How does an antibody hold a surface patch crowded with acids? Negative side chains are well hydrated, so a binder has to repay the water they give up, and any negative charge of its own risks repulsion. The patch here also has an arginine, a few aromatic rings and some small, polar loop residues, so no single kind of chemistry suits all of it.

The target is a MaoC-like domain-containing protein from the Terrabacteria group, possibly shown as just one domain. The binder is an antibody Fv, with chains VH and VL. Nothing here has been tested at the bench: the structures and the effects on binding all come out of a model.

Target: MNNYPTMSTVQIGDELPKMKKQASEAELFLYSAASFNPHRIHYDRAYANFEGHDDLVVHGPLQGSWLTQFVTDWAGPRARLLSIEWQNRASAFVGDELIFAGTVTAIDQANTSVELEISEKNIDGTLLMPAKANVRLAGA

Starting binder: VH: QVQLQESGPGLVKPSETLSLTCTVSGSSIEKFSWHWVRQPPGKGLEGLGVIFTYGNKFYNSALMSRVTISKDNSKSQVSLKMSSLTAADTAVYYCARRKTGTRDSVWGQGTTVTVSS VL: DIQMTQSPSSLSASLGDRVTISCSASQGIGARLNWYQQKPDGTVKLLIYYADNLKSGVPSRFSGSGSGTDYTLTISSLQPEDIATYYCQQGFRGIPTFGGGTKLEIK

Computed backbone of the complex, before any changes:
Amino acid sequence: MNNYPTMSTVQIGDELPKMKKQASEAELFLYSAASFNPHRIHYDRAYANFEGHDDLVVHGPLQGSWLTQFVTDWAGPRARLLSIEWQNRASAFVGDELIFAGTVTAIDQANTSVELEISEKNIDGTLLMPAKANVRLAGA
Amino acid sequence: QVQLQESGPGLVKPSETLSLTCTVSGSSIEKFSWHWVRQPPGKGLEGLGVIFTYGNKFYNSALMSRVTISKDNSKSQVSLKMSSLTAADTAVYYCARRKTGTRDSVWGQGTTVTVSS
Amino acid sequence: DIQMTQSPSSLSASLGDRVTISCSASQGIGARLNWYQQKPDGTVKLLIYYADNLKSGVPSRFSGSGSGTDYTLTISSLQPEDIATYYCQQGFRGIPTFGGGTKLEIK
Repeated sequence: MNNYPTMSTVQIGDELPKMKKQASEAELFLYSAASFNPHRIHYDRAYANFEGHDDLVVHGPLQGSWLTQFVTDWAGPRARLLSIEWQNRASAFVGDELIFAGTVTAIDQANTSVELEISEKNIDGTLLMPAKANVRLAGA
Repeated sequence: QVQLQESGPGLVKPSETLSLTCTVSGSSIEKFSWHWVRQPPGKGLEGLGVIFTYGNKFYNSALMSRVTISKDNSKSQVSLKMSSLTAADTAVYYCARRKTGTRDSVWGQGTTVTVSS
Repeated sequence: DIQMTQSPSSLSASLGDRVTISCSASQGIGARLNWYQQKPDGTVKLLIYYADNLKSGVPSRFSGSGSGTDYTLTISSLQPEDIATYYCQQGFRGIPTFGGGTKLEIK
């Protein structure tokens, strides 16, 4: 049974359950098509190497969508994502295991909302995307 | 722990071919890019070339006719060959491991090559 | 190949001084710039990657900044162990290329 957070249960310092993602070449192809982003670094290894990347690059907006999914999976169907923002600090590559983590850093009882500090890191521990989100939770 | 050790002849005659080996411990060869960089006496660092995870290569445009980089995964080695040596090729030669553009950079201690009659 | 122009070529400063080293690329490199330290014994270490990201274990007195074609390495308070030659290096396209180096000495 999923116990989604509410304003009555959430505490500063609460950790979100970690999420993992690992992009395949097929997923990068589908995302390029869906987003109309034909940049060669996402599907052409020789070109990615030419641009100084070791392998095919995961789209920044795809990583952003995973950050969004990470928050909404935690917050549940009764919550509303009010805002999310991230920075692109380092690239993610096809086949990398990407680890999402987050912590509740603020609670606003008057507005029934919480602030999250979240991150995406690779298996080496490199910070790829620091992020912040603001989420309205259910009252009880 | 990753360690890179360059080895080679030390002294080479003009017109001959230089062969250098970088022996890698603590790291797979296949999952990284490997670079050769040299430094002539009293001068700065000069990139010679790179070999990427799937074998794609780029060489310094001024030297590309004379330089070949290869790797041998079974021996954990990255190699440099440079033909038609002159005194201008006297330098300390380094190998380096790179990943994801700029974050990962592990260097060997370098090996001195002198080109002299 | 992308050319990297580094200035000054040498620099002499007192302990505790703030030191600034500049690097300019022949084209925009999208912050794909590293800073390396080469100690007098020849040892080369990465200090900063992606223009402003400090490598783990590097003292916080080191910092980087810049965008487009122009980049800067700063040492906020010079220490004796900072005697070295500093190189910028682009990793944007083609073969990575280095600046000419800046030799840093203590007065």

Residues are numbered straight along each chain, not by an antibody scheme. On the target, the site combines a helical stretch around Arg45, Asn49 and Phe50 with loops carrying Asp54, Asp55, Phe93, Asp96 and Asp124. The starting binder is the first reference, and the model cannot place it on the target with confidence, so its contacts are unknown.

The first mutant changes Ser33 in CDR-H1 of VH to a large aromatic residue, and Gly94 in CDR-L3 of VL to a longer polar one. What the old residues touch is unclear. How is the thermodynamic favourability of binding affected by VH S33W/VL G94Q?

It goes down, the model predicts, and the reference stays. The mutant has no reliable pose either, so no contact explains the drop.

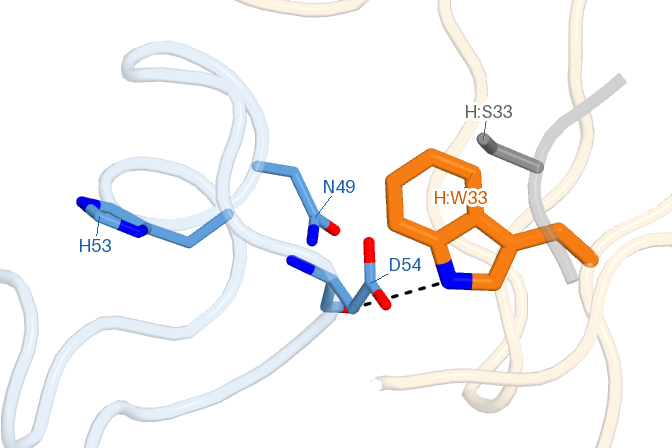
VH S33W near target residues Asn49, His53 and Asp54, with the old side chain in gray, the new one orange and the target's residues blue. Dashes in these pictures mark polar contacts in a single prediction; only those that persist from model to model count as bonds in the text.

Next, Thr100 in CDR-H3 of VH swaps its hydroxyl for a methyl group, and Tyr50 in CDR-L2 of VL loses its hydroxyl. The contacts of both originals remain unknown. If the binder carried VH T100V/VL Y50F, would its binding to the target get stronger?

No, it is predicted to weaken instead, and the reference is kept. Both substitutions remove a hydrogen-bonding group, which may matter, but without a dependable pose that is only a guess.

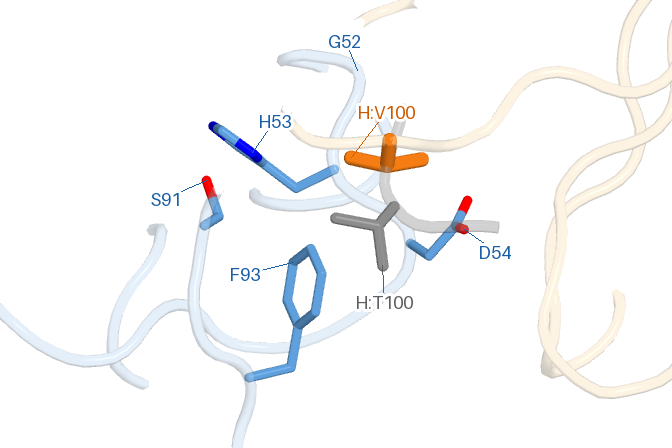
VH T100V near target residues Gly52, His53, Asp54, Ser91 and Phe93.

In CDR-H3 of VH, Lys99 becomes an acid, reversing its charge; in CDR-L3 of VL, Phe92 is cut back to a methyl group. Again, the old contacts cannot be read. Gain, loss or no change from VH K99D/VL F92A?

Loss, by prediction, so the reference stands. The pose is still uncertain, and the result cannot be divided between the lost positive charge and the lost ring.

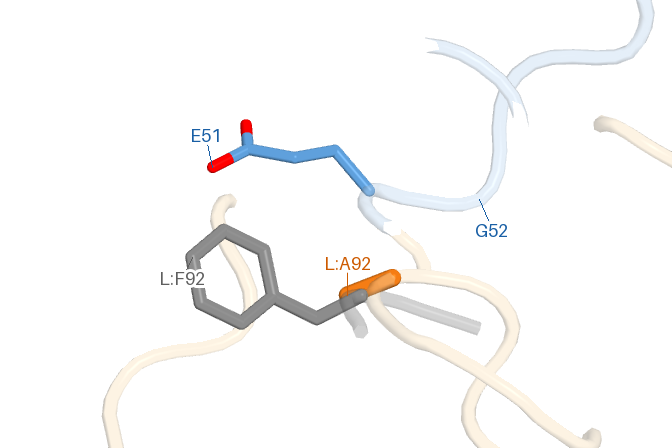
VL F92A near target residues Glu51 and Gly52.

Two CDR-H2 residues of VH change together: Phe52 becomes a small polar residue, and Tyr54 loses only its hydroxyl. Neither has a contact that can be trusted yet. For binding to the target, is the F52N/Y54F variant an upgrade or a downgrade?

A downgrade, the model expects, and the reference is unchanged. The lost ring at 52 is the larger chemical change, but nothing here shows which substitution is responsible.

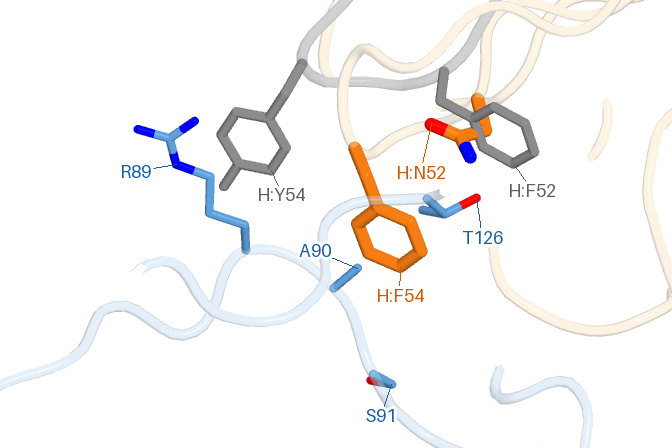
VH F52N and Y54F near target residues Arg89, Ala90, Ser91 and Thr126, with the old binder laid onto the new pose.

Asn56 in CDR-H2 of VH turns into an acid of similar size, while Arg93 in CDR-L3 of VL gives up its charge but stays polar. Their partners on the target are not yet known. How is the thermodynamic favourability of binding affected by VH N56D/VL R93Q?

It goes down in the prediction, and the reference remains. Both substitutions make the binder more negative, which probably suits an acidic site poorly, though no confident contacts back this up.

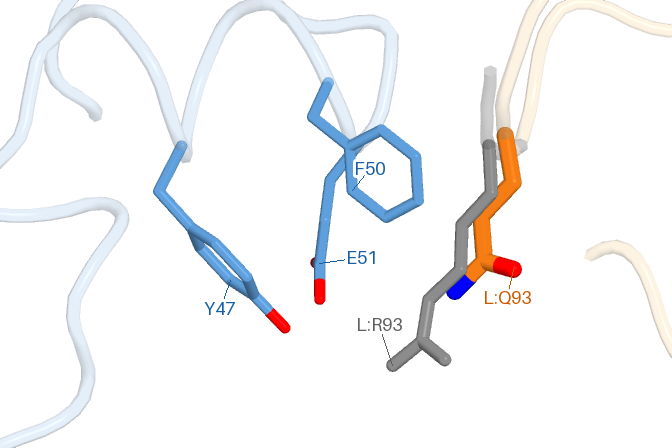
VL R93Q near target residues Tyr47, Phe50 and Glu51.

Phe52 of VH now gains a hydroxyl and keeps its ring, while Arg32 in CDR-L1 of VL is exchanged for an aromatic residue. The reference still offers no contacts to compare. If the binder carried VH F52Y/VL R32F, would its binding to the target get stronger?

No, the model has it weakening, and the reference holds. The placement is too uncertain to say why, or to separate the two substitutions.

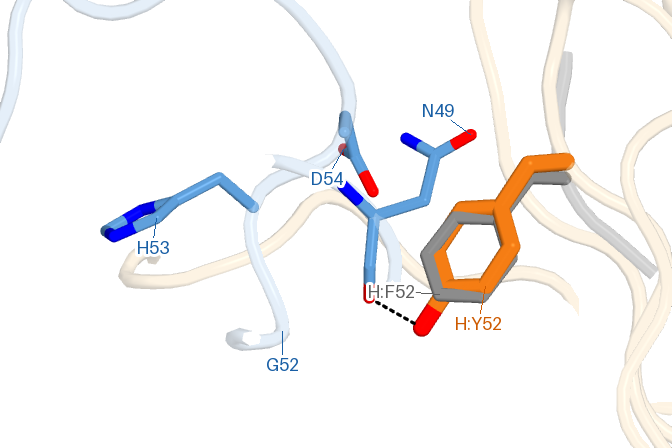
VH F52Y near target residues Asn49, Gly52, His53 and Asp54.

Neighbours Thr53 and Tyr54 in CDR-H2 of VH, one small and polar, the other aromatic, both become long and positively charged. What the originals touch is unknown. Gain, loss or no change from T53R/Y54R?

Gain, and a large one by prediction; this mutant becomes the reference. Contacts can now be read. Arg53 forms salt bridges with the target's Asp55 and Asp96 and lies against Asp55 and Phe93. Arg54 pairs with Asp55 but also sits against the target's Arg45, a like charge. Attraction to the acids likely outweighs that repulsion, though the two arginines' shares cannot be separated.

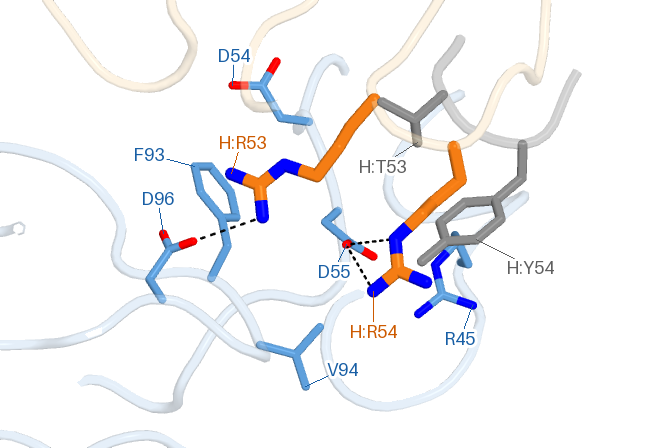
VH T53R and Y54R near target residues Arg45, Asp54, Asp55, Phe93, Val94 and Asp96.

In the new reference, Ser33 of VH hydrogen-bonds to the target's Asp54, and Lys99 merely grazes Thr126. Ser33 gains a methyl group and keeps its hydroxyl; Lys99 becomes an acid. For binding to the target, is the S33T/K99D variant an upgrade or a downgrade?

An upgrade, the model predicts, and it becomes the reference. Thr33 keeps the bond to Asp54, whereas Asp99 sits near that same acid, an unfavourable pairing of like charges. Elsewhere, Lys31 gains a salt bridge with Asp124, and Thr100 gains hydrogen bonds to Asp54 through both its backbone and its side chain. These new bonds may account for the gain.

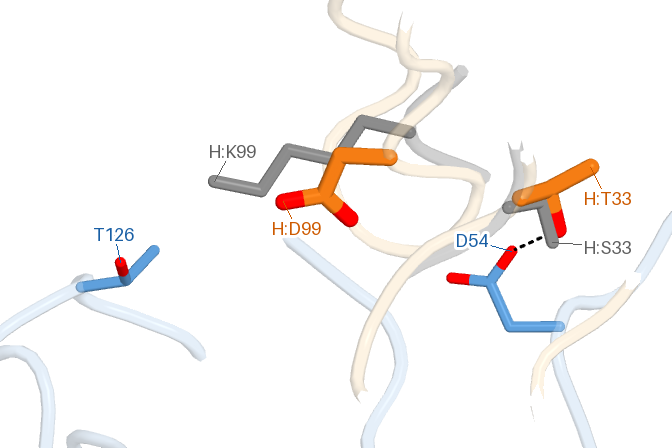
VH S33T and K99D near target residues Asp54 and Thr126.

Phe32 in CDR-H1 of VH only brushes the target's Asp54, and Asp99 in CDR-H3 sits near that acid. The first gains a hydroxyl; the second becomes small and neutral. How is the thermodynamic favourability of binding affected by F32Y/D99S?

It is predicted to be essentially unaffected, and the reference is not replaced. Tyr32 hydrogen-bonds to Asp124 and rests against it, while Ser99 makes no steady contact. Arg53 gains a bond to the backbone of Val94 but leaves Phe93, Lys31 loses its salt bridge with Asp124, and Thr100 leaves Gly52. Gains and losses plausibly cancel.

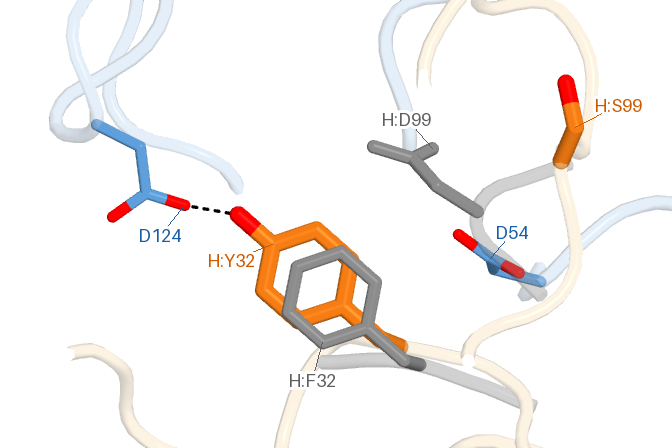
VH F32Y and D99S near target residues Asp54 and Asp124.

In CDR-H2 of VH, Arg53 bridges to the target's Asp96 and lies against Asp54, Asp55 and Phe93, while Phe58 covers Asn49 and Phe50. The arginine becomes an acid, and the phenylalanine a more polar ring. If the binder carried R53E/F58H, would its binding to the target get stronger?

No, it would weaken instead, and by a large margin in the model; the reference stays. The trusted pose is gone. A negative side chain among aspartates likely repels them, but F58H may contribute too.

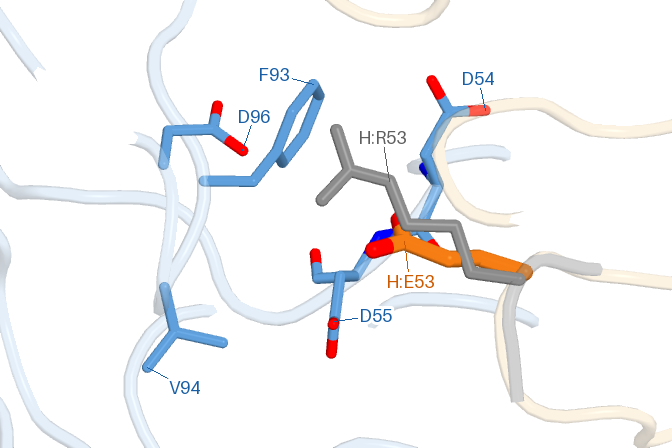
VH R53E near target residues Asp54, Asp55, Phe93, Val94 and Asp96, with the variant laid onto the earlier design's pose.

Thr33 of VH hydrogen-bonds to the target's Asp54, and Phe52 lies against Asn49, Gly52 and His53. One becomes a bulkier hydrocarbon, the other a small polar residue. Gain, loss or no change from T33L/F52N?

Loss, predicted to be large, so the reference is retained. No reliable pose survives. Leucine cannot make the hydrogen bond that threonine makes, a likely part of the cost, but the lost ring at 52 is mixed in with it.

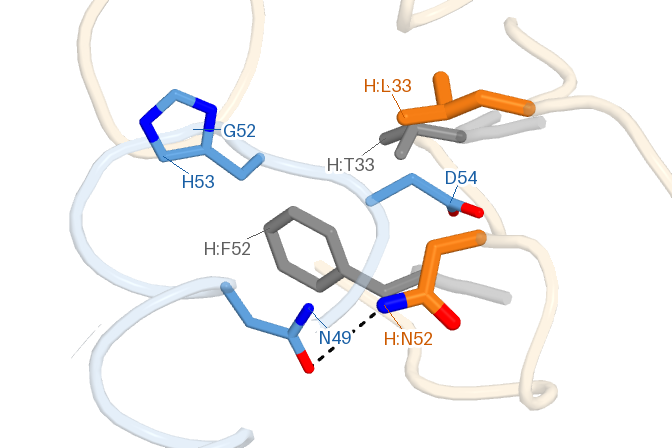
VH T33L and F52N near target residues Asn49, Gly52, His53 and Asp54.

Lys31 in CDR-H1 of VH bridges to the target's Asp124. Thr100 in CDR-H3 touches Gly52, His53 and Asp54, and hydrogen-bonds to Asp54 through its backbone and side chain. The lysine becomes another positive residue, and the threonine loses a methyl group. For binding to the target, is the K31R/T100S variant an upgrade or a downgrade?

An upgrade, by prediction, and the new reference. Arg31 pairs with both Asp96 and Asp124 and also lies against Ile123. Ser100 keeps every hydrogen bond but now touches only His53 beyond them. The extra salt bridge is a likely contributor, though the two substitutions are not tested apart.

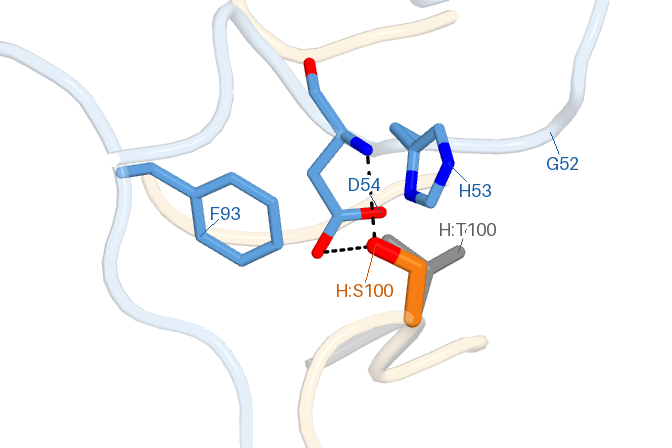
VH T100S near target residues Gly52, His53, Asp54 and Phe93.

Gly101 in CDR-H3 of VH shares a backbone-to-backbone hydrogen bond with the target's Ser91, while Asn53 in CDR-L2 of VL has no steady contact. Glycine gains a polar side chain, and asparagine becomes a large aromatic. How is the thermodynamic favourability of binding affected by VH G101N/VL N53Y?

It goes down, the model predicts, and the reference stays. The side chain of Asn101 bonds to the backbone of Ser91 and rests on Phe93, in place of the old backbone pairing; Tyr53 still finds nothing steady. These contacts do not clearly explain the loss.

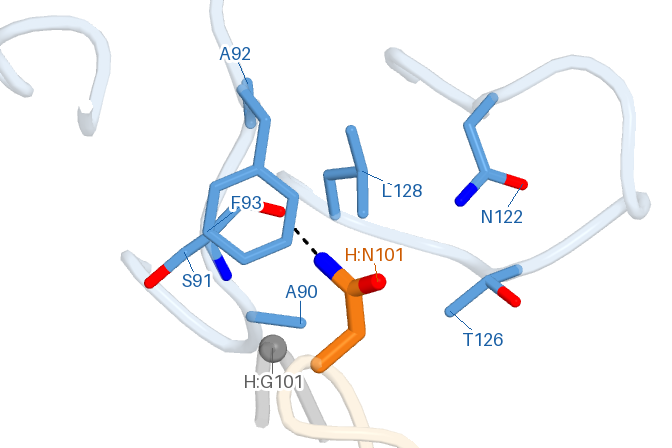
VH G101N near target residues Ala90, Ser91, Ala92, Phe93, Asn122, Thr126 and Leu128.

Thr102 in CDR-H3 of VH skims the target's Ala90 and Thr126, and Phe92 of VL lightly meets Phe50, Glu51 and Gly52. The threonine becomes a hydrocarbon, and the phenylalanine shrinks to a methyl group. If the binder carried VH T102L/VL F92A, would its binding to the target get stronger?

No, a weakening is predicted, and the reference is kept. Leu102 settles on Gly52, Ala92 has only faint contact with Phe50 and Glu51, and VH Phe32 now touches Asp124. Asp99 moves away from Asp54, but Ser100 loses its contact with His53 and its backbone bond to Asp54, which may be part of the cost.

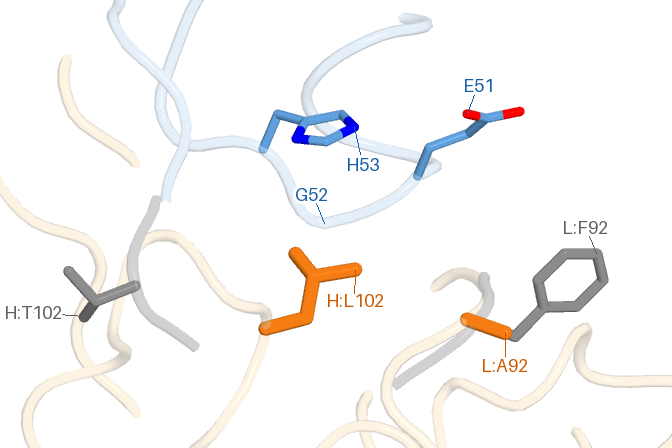
VH T102L and VL F92A near target residues Glu51, Gly52 and His53, with the old binder laid onto the new pose.

Thr33 of VH hydrogen-bonds to the target's Asp54, and Asn56 to Asn49. Both become the same branched hydrocarbon. Gain, loss or no change from T33I/N56I?

Loss, and a large one in the prediction; the reference stands. Ile33 rests on Asp54, and Ile56 on Arg45, Ala46 and Asn49, but neither can replace the lost hydrogen bond, which probably hurts at such a polar site. Arg53 gains a salt bridge with Asp54 yet leaves Asp55, and Gly101 loses its bond to Ser91.

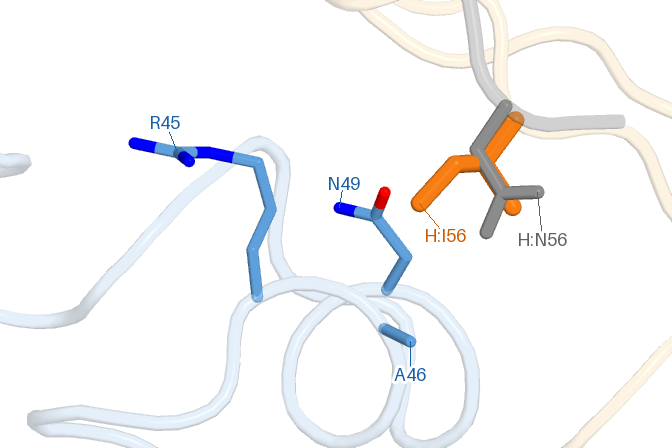
VH N56I near target residues Arg45, Ala46 and Asn49.

Ser100 of VH sits on the target's His53 and hydrogen-bonds to Asp54 through backbone and side chain. Arg93 of VL bridges to Glu51, hydrogen-bonds to Tyr47 and covers Phe50. The serine becomes a larger ring, and the arginine an uncharged hydrocarbon. For binding to the target, is the VH S100H/VL R93I variant an upgrade or a downgrade?

A downgrade, the model expects, leaving the reference in place. His100 bonds to the backbone of Gly52 and touches Gly52, His53 and Asp54, while Ile93 keeps only Phe50. VH Phe32 reaches Asp124 and VL Phe92 reaches Glu51, but Arg31 loses Asp96. The missing salt bridges are a likely cause.

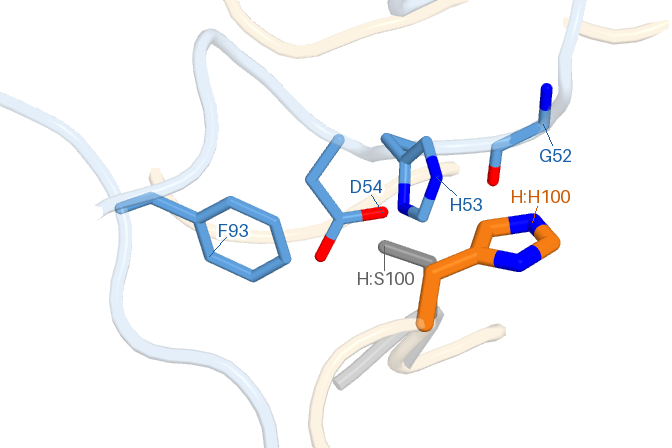
VH S100H near target residues Gly52, His53, Asp54 and Phe93.

Arg53 of VH bridges to the target's Asp96 and lies on Asp54, Asp55 and Phe93; Gly101 keeps its backbone pairing with Ser91. The arginine becomes short and neutral, and the glycine a large aromatic. How is the thermodynamic favourability of binding affected by R53N/G101Y?

It goes down, by prediction, and the reference is unchanged. Asn53 touches only Asp54. Tyr101 hydrogen-bonds to Asp96 and covers Phe93, Asp96 and Leu128, and Ser100 now meets Phe93. Asp99 is no longer close to Asp54, but Arg31 loses both Asp96 and Ile123. Losing two salt bridges to Asp96 probably outweighs the new contacts.

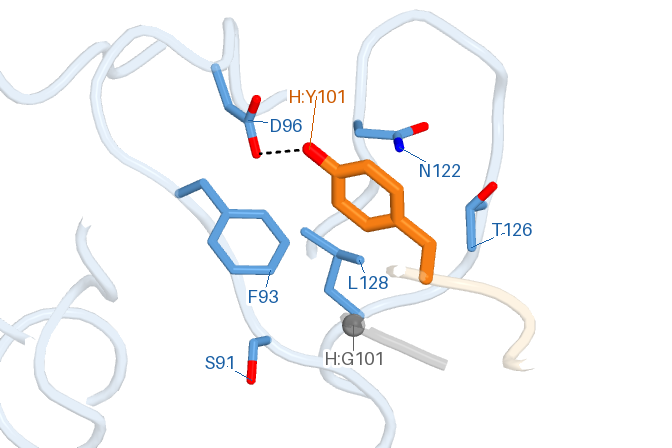
VH G101Y near target residues Ser91, Phe93, Asp96, Asn122, Thr126 and Leu128.

The best design overall is therefore the K31R/T100S mutant, which also carries S33T, T53R, Y54R and K99D, all in VH. It is predicted to bind far better than the starting binder, with moderate confidence in its modelled interface.

Final binder: VH: QVQLQESGPGLVKPSETLSLTCTVSGSSIERFTWHWVRQPPGKGLEGLGVIFRRGNKFYNSALMSRVTISKDNSKSQVSLKMSSLTAADTAVYYCARRDSGTRDSVWGQGTTVTVSS VL: DIQMTQSPSSLSASLGDRVTISCSASQGIGARLNWYQQKPDGTVKLLIYYADNLKSGVPSRFSGSGSGTDYTLTISSLQPEDIATYYCQQGFRGIPTFGGGTKLEIK

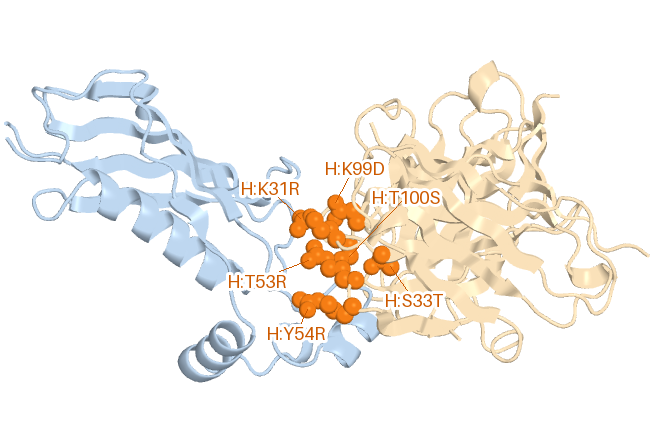
The whole final complex, with the target in pale blue, the binder in pale orange and the side chains that differ from the start as orange spheres.

What does this target want from a binder? The predictions favor positive charge facing its acids: arginine at VH 31, 53 and 54, reaching Asp54, Asp55, Asp96 and Asp124, and arginine at VL 93 for Glu51. Glutamate or asparagine at VH 53, and glutamine or isoleucine at VL 93, all appear in weaker mutants.

VH 33 and 100 favor a small side chain with a hydroxyl, able to bond to Asp54. Tryptophan, leucine and isoleucine at 33, and valine and histidine at 100, all come with losses. Asn56 serves Asn49 in a similar way, and neither aspartate nor isoleucine there accompanies a gain.

Phenylalanine at VH 52 and 58 covers the helix side of the site, and no replacement tried at either position helps. Glycine at VH 101 looks worth keeping for its backbone bond to Ser91, since larger side chains there gain contacts but not predicted binding. Asp99 is less settled: it sits near Asp54, yet it arrives with a gain, and removing it alongside F32Y changes little.

The things to avoid, then, are added negative charge near the aspartates, hydrocarbons where a hydrogen bond is needed, and bulk that displaces a good backbone contact. All of this stays tentative, because every mutant carries two substitutions and none isolates a single one.